# Tuning a nanobody against a DUF5071 protein

The target is a DUF5071 domain-containing protein from Lachnospiraceae: MGTDIDTIFKMLSWNSSEKEQLRGIDEAKKIEYLSVLFQPIEDKSVWENCAKVISSKSDNELKKYMNNMFEWIKDMNWPGAFDIYARIKRMNVDCIMENYIYAIKIALKYQDINWLDYLSGLIENPEVYKLLPEEYQKLMTKYYNDFWKE

The starting nanobody, numbered sequentially like the target: QVQLVESGGGSVQAGGSLRLSCAASGSISSFSIMAWFRQAPGKGREGVAVINGSEMYRDAVKGRFTISQDNAKNTLYLQMNSLKPEDTAMYYCAAVPRDSLSGGGLRAKNMDYWGQGTQVTVSS

This is the structural model for those sequences.
């Protein structure tokens, strides 16, 4: 029997048993339109497992969703945000730099300090740092150095 | 109302290990974020490790400290290995509930619940 999306999302909820959640993850890997997995607005209880499914995808599969990936790390209190953050850090720089620079610009425009904090972590990769405009190199270094402090 | 109570602090020589515990009065599965912070005398409070399904660590403790949860015991842990005098501080447990509506960061000001702290002293 094919598993419909509503049934998959019930299995993905953190309220489901561990066994059901693992099955839901396996079924969700078969979903063709990945957009349905990005922070489903109706139910935050599925976000953590959705992030695990997204994290299992290749760089090529995720490349067109990079704005959604960077949006998910605006608030690291959001379920799944840590998995998405780790996944971004493992991506090839060619896949992320355009969207990374865009996210920095938007975060600056709206003075989203928390988002700037998290975006700065990507400079741990020297290839990412080198590809930033000089003004952003300086800015991200400042946020990175202050990140764990009050 | 949730209460967080830390234990496991103490004095140890450099190179030693300690395991901190944070017991919660409510289920820890109800939190989206649990974290350890620390504050050395005369300094600001700083984040040490955070857990939300996955773990993040500040650079100074990566590879030496491990944050973990035990839902059955309703307890958050911080395993601290290869301790250095620079790790001397009051250590605090903190948490954010899953039903929190705040968009938030991982800084101290973003935490909803705090323990009273447990002292860790590392002598050279």
């Amino acid at each position: 029997m094919g598993t419909d999306i509503d049934t998959i999302f019930k299995m993905l909820s953190w309220n489901s048993s561990e066994k059901e959640q693992l099955r839901g993850i396996d079924e969700a890997k078969k979903i063709e339109y990945l957009s349905v997995l990005f922070q489903p607005i109706e139910d935050k209880s599925v976000w953590e497992n959705c992030a695990k499914v997204i994290s299992s995808k290749s760089d090529n599969e995720l490349k067109k969703y990079m704005n959604n990936m960077f949006e998910w790390i605006k608030d690291m209190n959001w379920p799944g945000a840590f998995d998405i953050y780790a996944r971004i850090k493992r991506m090839n720089v060619d896949c992320i730099m355009e969207n990374y620079i865009y996210a920095i610009k938007i975060a600056l425009k709206y003075q989203d300090i928390n988002w700037l904090d998290y975006l700065s972590g990507l400079i741990e990769n020297p290839e990412v740092y080198k590809l930033l405009p000089e003004e952003y190199q300086k800015l991200m270094t400042k946020y990175y150095n202050d990140f764990w402090k009050e | 109302q949730v209460q967080l109570v830390e234990s496991g602090g103490g004095s140890v020589q450099a190179g030693g290990s300690l395991r901190l515990s944070c017991a919660a009065s409510g289920s820890i599965s109800s939190f989206s974020i649990m974290a350890w912070f620390r504050q050395a005398p005369g300094k600001g409070r700083e984040g040490v490790a955070v857990i939300n399904g996955s773990e993040m660590y500040r650079d100074a403790v990566k590879g030496r400290f491990t944050i973990s949860q035990d839902n059955a015991k309703n307890t958050l842990y911080l395993q601290m290995n290869s301790l250095k005098p620079e790790d001397t501080a009051m250590y605090y447990c903190a948490a954010v509930p899953r039903d929190s509506l705040s968009g938030g960061g991982l800084r101290a000001k973003n935490m909803d619940y705090w323990g009273q702290g447990t002292q860790v002293t590392v002598s050279s």

Every structure and outcome here is a computational prediction, not an assay result.

## 1. S102→G

Compared with the starting nanobody, the binder carrying S102→G shows no real change in predicted affinity. The CDR3 serine has no stable partner, and glycine only grazes target D75 and N77. The starting design remains the current lead.

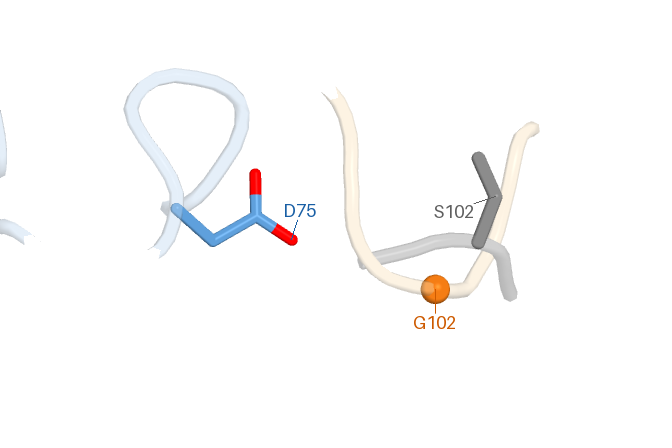
S102→G near target D75, with the old side chain in gray, the new in orange and target residues in blue. Dashes in these pictures mark polar contacts in a single prediction; a bond that most other predictions lack is treated as absent in the text.

## 2. R58→P, R98→K, L101→I

This mutant is predicted to perform better than the current lead, and replaces it. Like the arginines before them, P58 in CDR2 rests on target W148 and K98 in CDR3 on target W14. Position 101 still lacks a stable partner. Elsewhere, binder R45 gains a salt bridge to target E150, but no single substitution can take the credit.

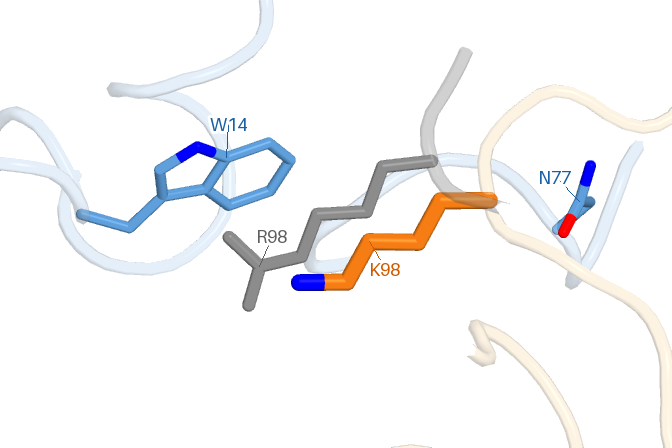
R98→K beside target W14 and N77.

## 3. Y57→P, L106→Q, R107→I, N110→Y

With these substitutions, the binder is expected to fall far behind the current lead, and no reliable complex emerges. In the lead, L106 sits against target Y118 and F147, while R107 pairs with target D117. Making the first polar and the second uncharged plausibly costs both interactions, though the other changes may contribute.

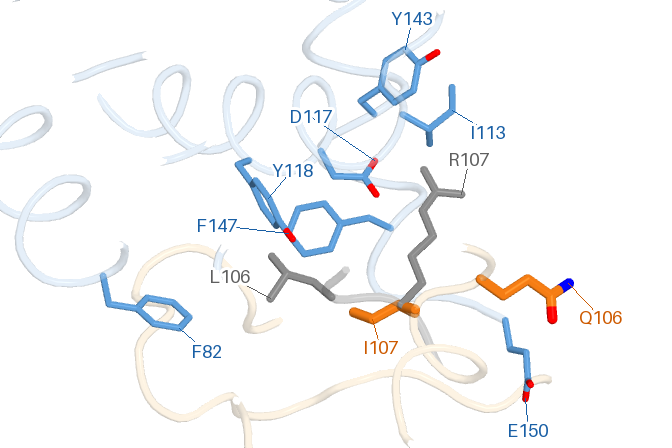
R107→I and L106→Q, overlaid on the earlier design's pose, near target D117, Y118 and F147.

## 4. S32→H, S100→N, S102→G, L106→F

This combination brings a gain in predicted affinity and becomes the current lead. Where leucine met target Y118 and F147, F106 also reaches M76, F82 and W148, suggesting that a larger ring suits this hydrophobic pocket. In CDR1, H32 hydrogen-bonds to the backbone of target N77 and adds contact with P79, while N100 and G102 only skim the surface. F106 is an appealing explanation, but it is not tested alone.

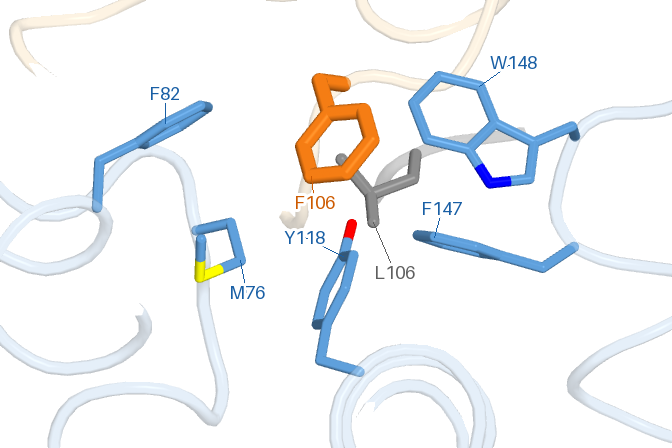
L106→F among target M76, F82, Y118, F147 and W148.

## 5. G103→P

The G103→P mutant is predicted to bind less well than the current lead. Glycine brushes target D75 and N77, and proline brushes only D75. That small difference explains little, but proline may restrict a backbone shape this glycine-rich loop needs.

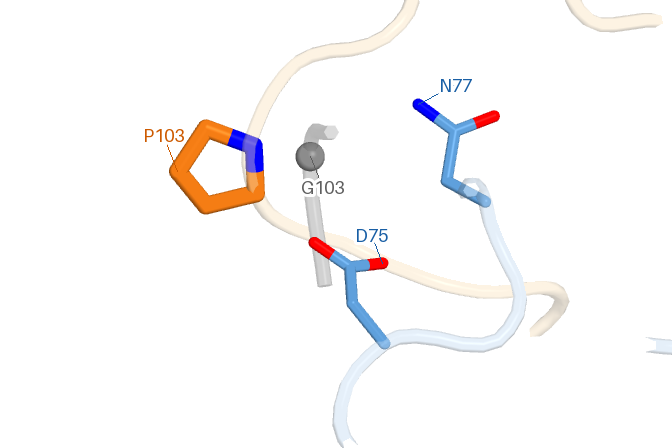
G103→P near target D75 and N77.

## 6. N52→Q, P58→T, G105→N

With this set included, the binder is expected to trail the current lead. The longer Q52 keeps its contact with target F82 and hydrogen-bonds to the target backbone at W78, G80, A81 and F82. N105 bonds to target Y118, and T58 stays on W148. However, binder I33 loses target F82, and binder R45 loses its backbone bond to E150. Extra hydrogen bonds need not pay, since polar groups must shed water to form them.

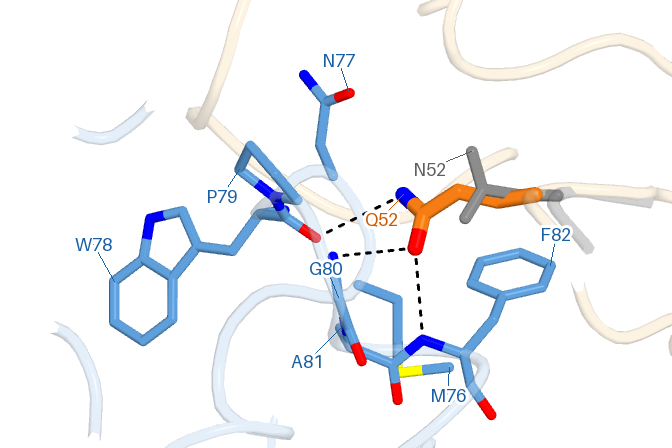
N52→Q beside the target stretch from M76 to F82.

## 7. I33→M, G102→F, G105→Y

Relative to the current lead, this mutant shows a large loss of predicted affinity and has no convincing bound position. The lead's I33 lies against target N77 and F82, and both glycines pass close to target D75 and N77. There may be no room there for aromatic rings.

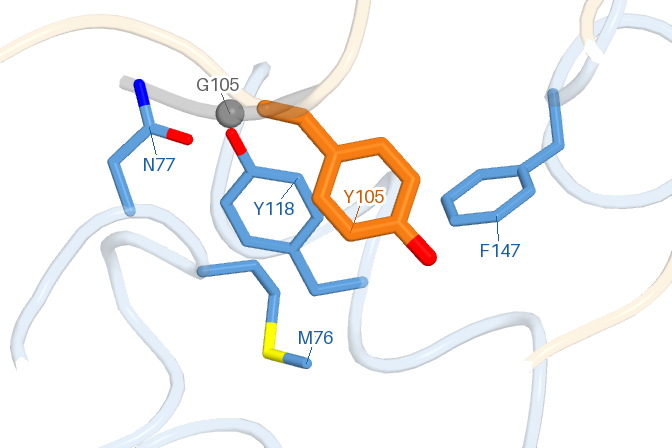
G105→Y near target M76, N77, Y118 and F147.

## 8. H32→L, S54→G, M56→W, P58→I

This mutant performs far worse than the current lead in the predictions. L32 still touches target N77 but cannot make histidine's hydrogen bond. G54 gives up serine's contact with target F82 and its bond to D83. W56 touches the same target aromatics as methionine, and I58 stays on W148, so the lost polar contacts are the most visible suspects.

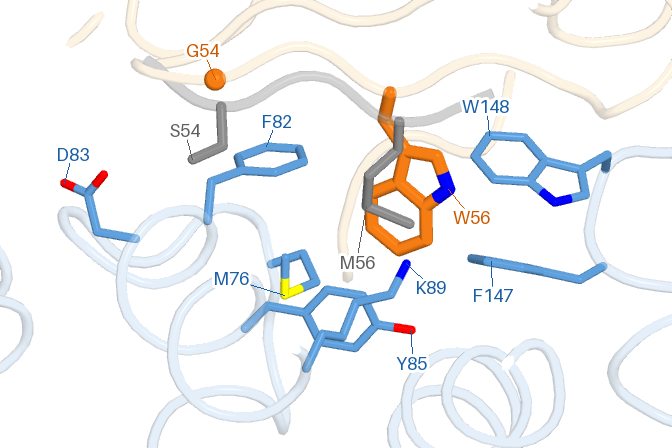
M56→W and S54→G near target F82, D83, Y85, F147 and W148.

## 9. P58→W

With P58→W, the binder is expected to outbind the current lead, and this mutant takes its place. Tryptophan keeps proline's contact with target W148 and adds a hydrogen bond to the backbone of F147. Its broad ring and NH donor probably suit this aromatic edge. The lone substitution earns the credit, even though binder R45 loses its bonds to target E150.

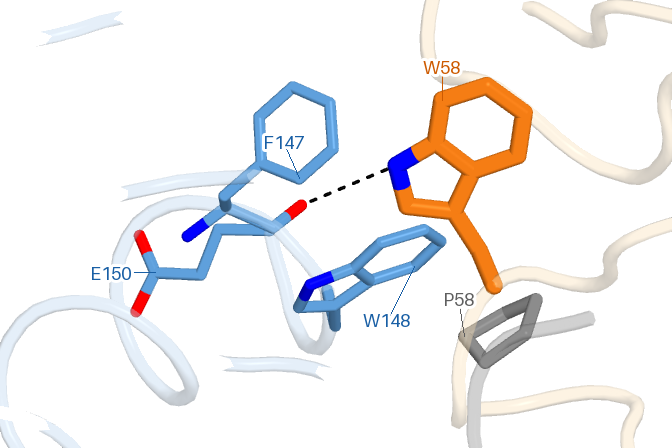
P58→W beside target F147, W148 and E150.

## 10. W58→R, K98→R, F106→L

Restoring these starting residues causes a large drop in predicted affinity from the current lead. R58 forms a salt bridge with target D146, but loses the bond to F147 and sits near the like-charged K149. L106 no longer reaches target W148, while R98 stays on W14. The result fits a preference for aromatics at binder positions 58 and 106.

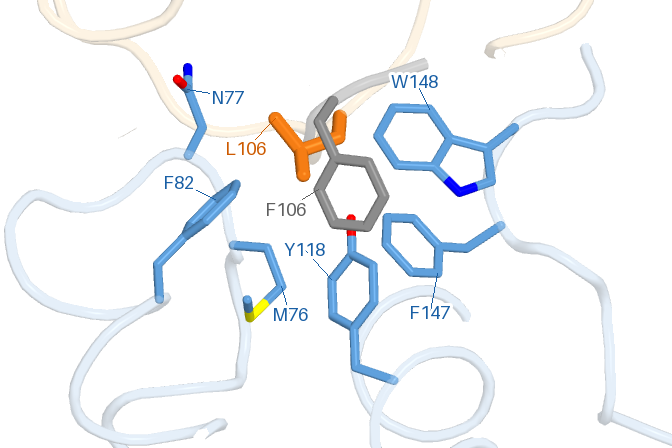
F106→L among target M76, F82, Y118, F147 and W148.

## 11. D59→F, V96→L, G103→S

This mutant is predicted to fare far worse than the current lead. F59 rests on target Y144 and N145, but loses aspartate's hydrogen bond to Y144 and the backbone pairing with W148. Removing a negative charge near target E124 apparently fails to compensate. L96 leans on target N77, and S103 makes only glycine's faint contacts, though it could stiffen the loop.

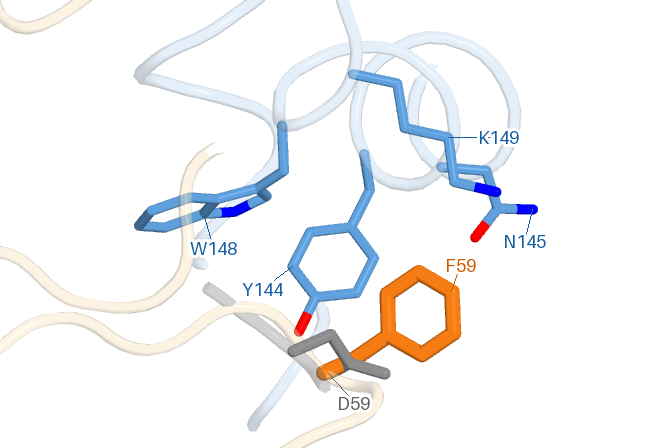
D59→F near target Y144, N145, W148 and K149.

## 12. I51→V, S54→G, F106→Y

Carrying these substitutions, the binder is expected to lag well behind the current lead. Position 51 remains marginal, but G54 again forfeits the bonding to target D83. Y106 keeps most of phenylalanine's neighbors but loses target W148, perhaps because its hydroxyl fits the pocket poorly. Either loss could matter.

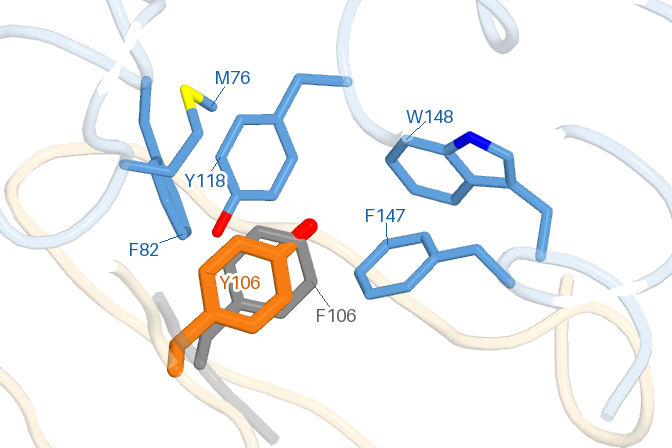
F106→Y among target M76, F82, Y118, F147 and W148.

## 13. I33→G, Y57→N, K98→N, G102→H

Predicted affinity falls steeply from the current lead, with no trustworthy complex to inspect. The substitutions remove the I33 side chain that covers target N77 and F82, shorten the residue lying on target W14, and add bulk at 102. Binder Y57 had only grazed target W148. The damage cannot be assigned to any one change.

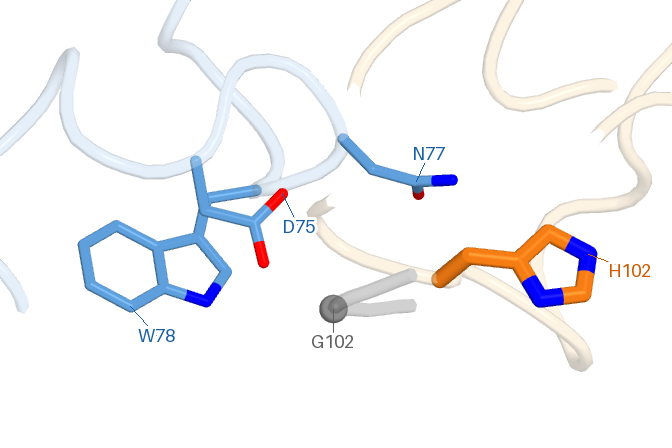
G102→H, overlaid on the earlier design's pose, near target D75, N77 and W78.

## 14. I51→L, G102→Y, G105→L

This mutant does far worse than the current lead computationally, and its binding position is uncertain. In the lead, I51 just brushes target F82, and the glycines skim the target loop around D75 and N77. As in mutant 7, crowding from large side chains at 102 and 105 is a reasonable guess.

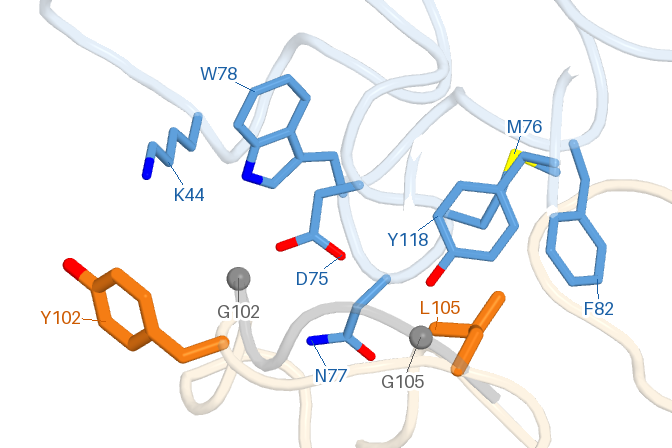
G105→L and G102→Y near target D75, N77, W78 and Y118.

## 15. N52→Q, W58→P, K98→R, G104→S

With these changes, the binder is expected to underperform the current lead. Q52 again bonds to the target backbone, R98 adds a bond to target W14, and S104 preserves glycine's backbone bonds to target D75 and Y118. But P58 surrenders the bond to target F147, undoing the substitution that helped in mutant 9, and binder I33 again loses target F82.

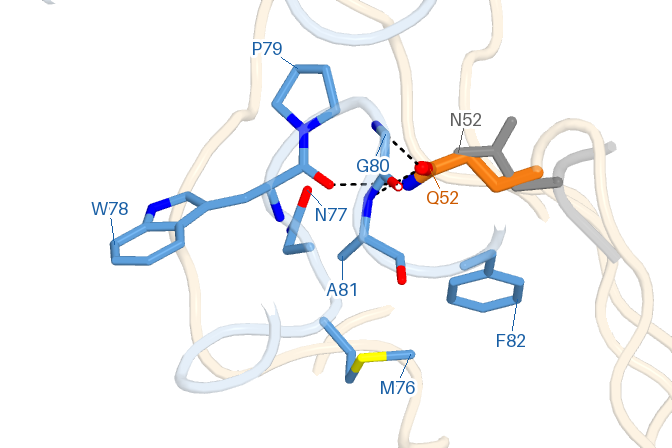
N52→Q beside target W78, G80, A81 and F82.

## What the predictions favor

The best design is mutant 9, which carries S32→H, R58→W, R98→K, S100→N, L101→I, S102→G and L106→F. It has a confidently modeled interface and is predicted to bind far better than the start.

Its sequence: QVQLVESGGGSVQAGGSLRLSCAASGSISSFHIMAWFRQAPGKGREGVAVINGSEMYWDAVKGRFTISQDNAKNTLYLQMNSLKPEDTAMYYCAAVPKDNIGGGGFRAKNMDYWGQGTQVTVSS

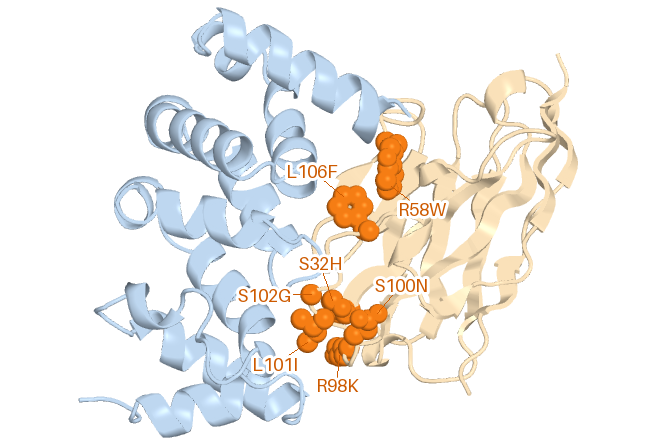
The final complex, with the target in pale blue, the binder in pale orange and side chains that differ from the start as orange spheres.

The predictions favor hydrophobic coverage of the target's aromatic surface. Binder F106 sits among target M76, F82, Y118, F147 and W148, with I33, V50 and M56 also covering F82. Tryptophan at 58, which both packs and donates a hydrogen bond, is the only gain traced to a single substitution. Binder K98 and I101 lie against target W14.

Around that core, the favored designs keep polar partners: binder H32 for target N77, S54 for D83, D59 for Y144, K62 for E124 and R107 for D117. Glycines at binder positions 102 to 105 let CDR3 lie close to the target, where the G104 backbone bonds to D75 and Y118.

Proline at 103 is disfavored on its own. Bulk at 102 or 105, glycine at 54, glutamine at 52 and polar groups at 106 also look best avoided, although that evidence comes from mutants with several changes.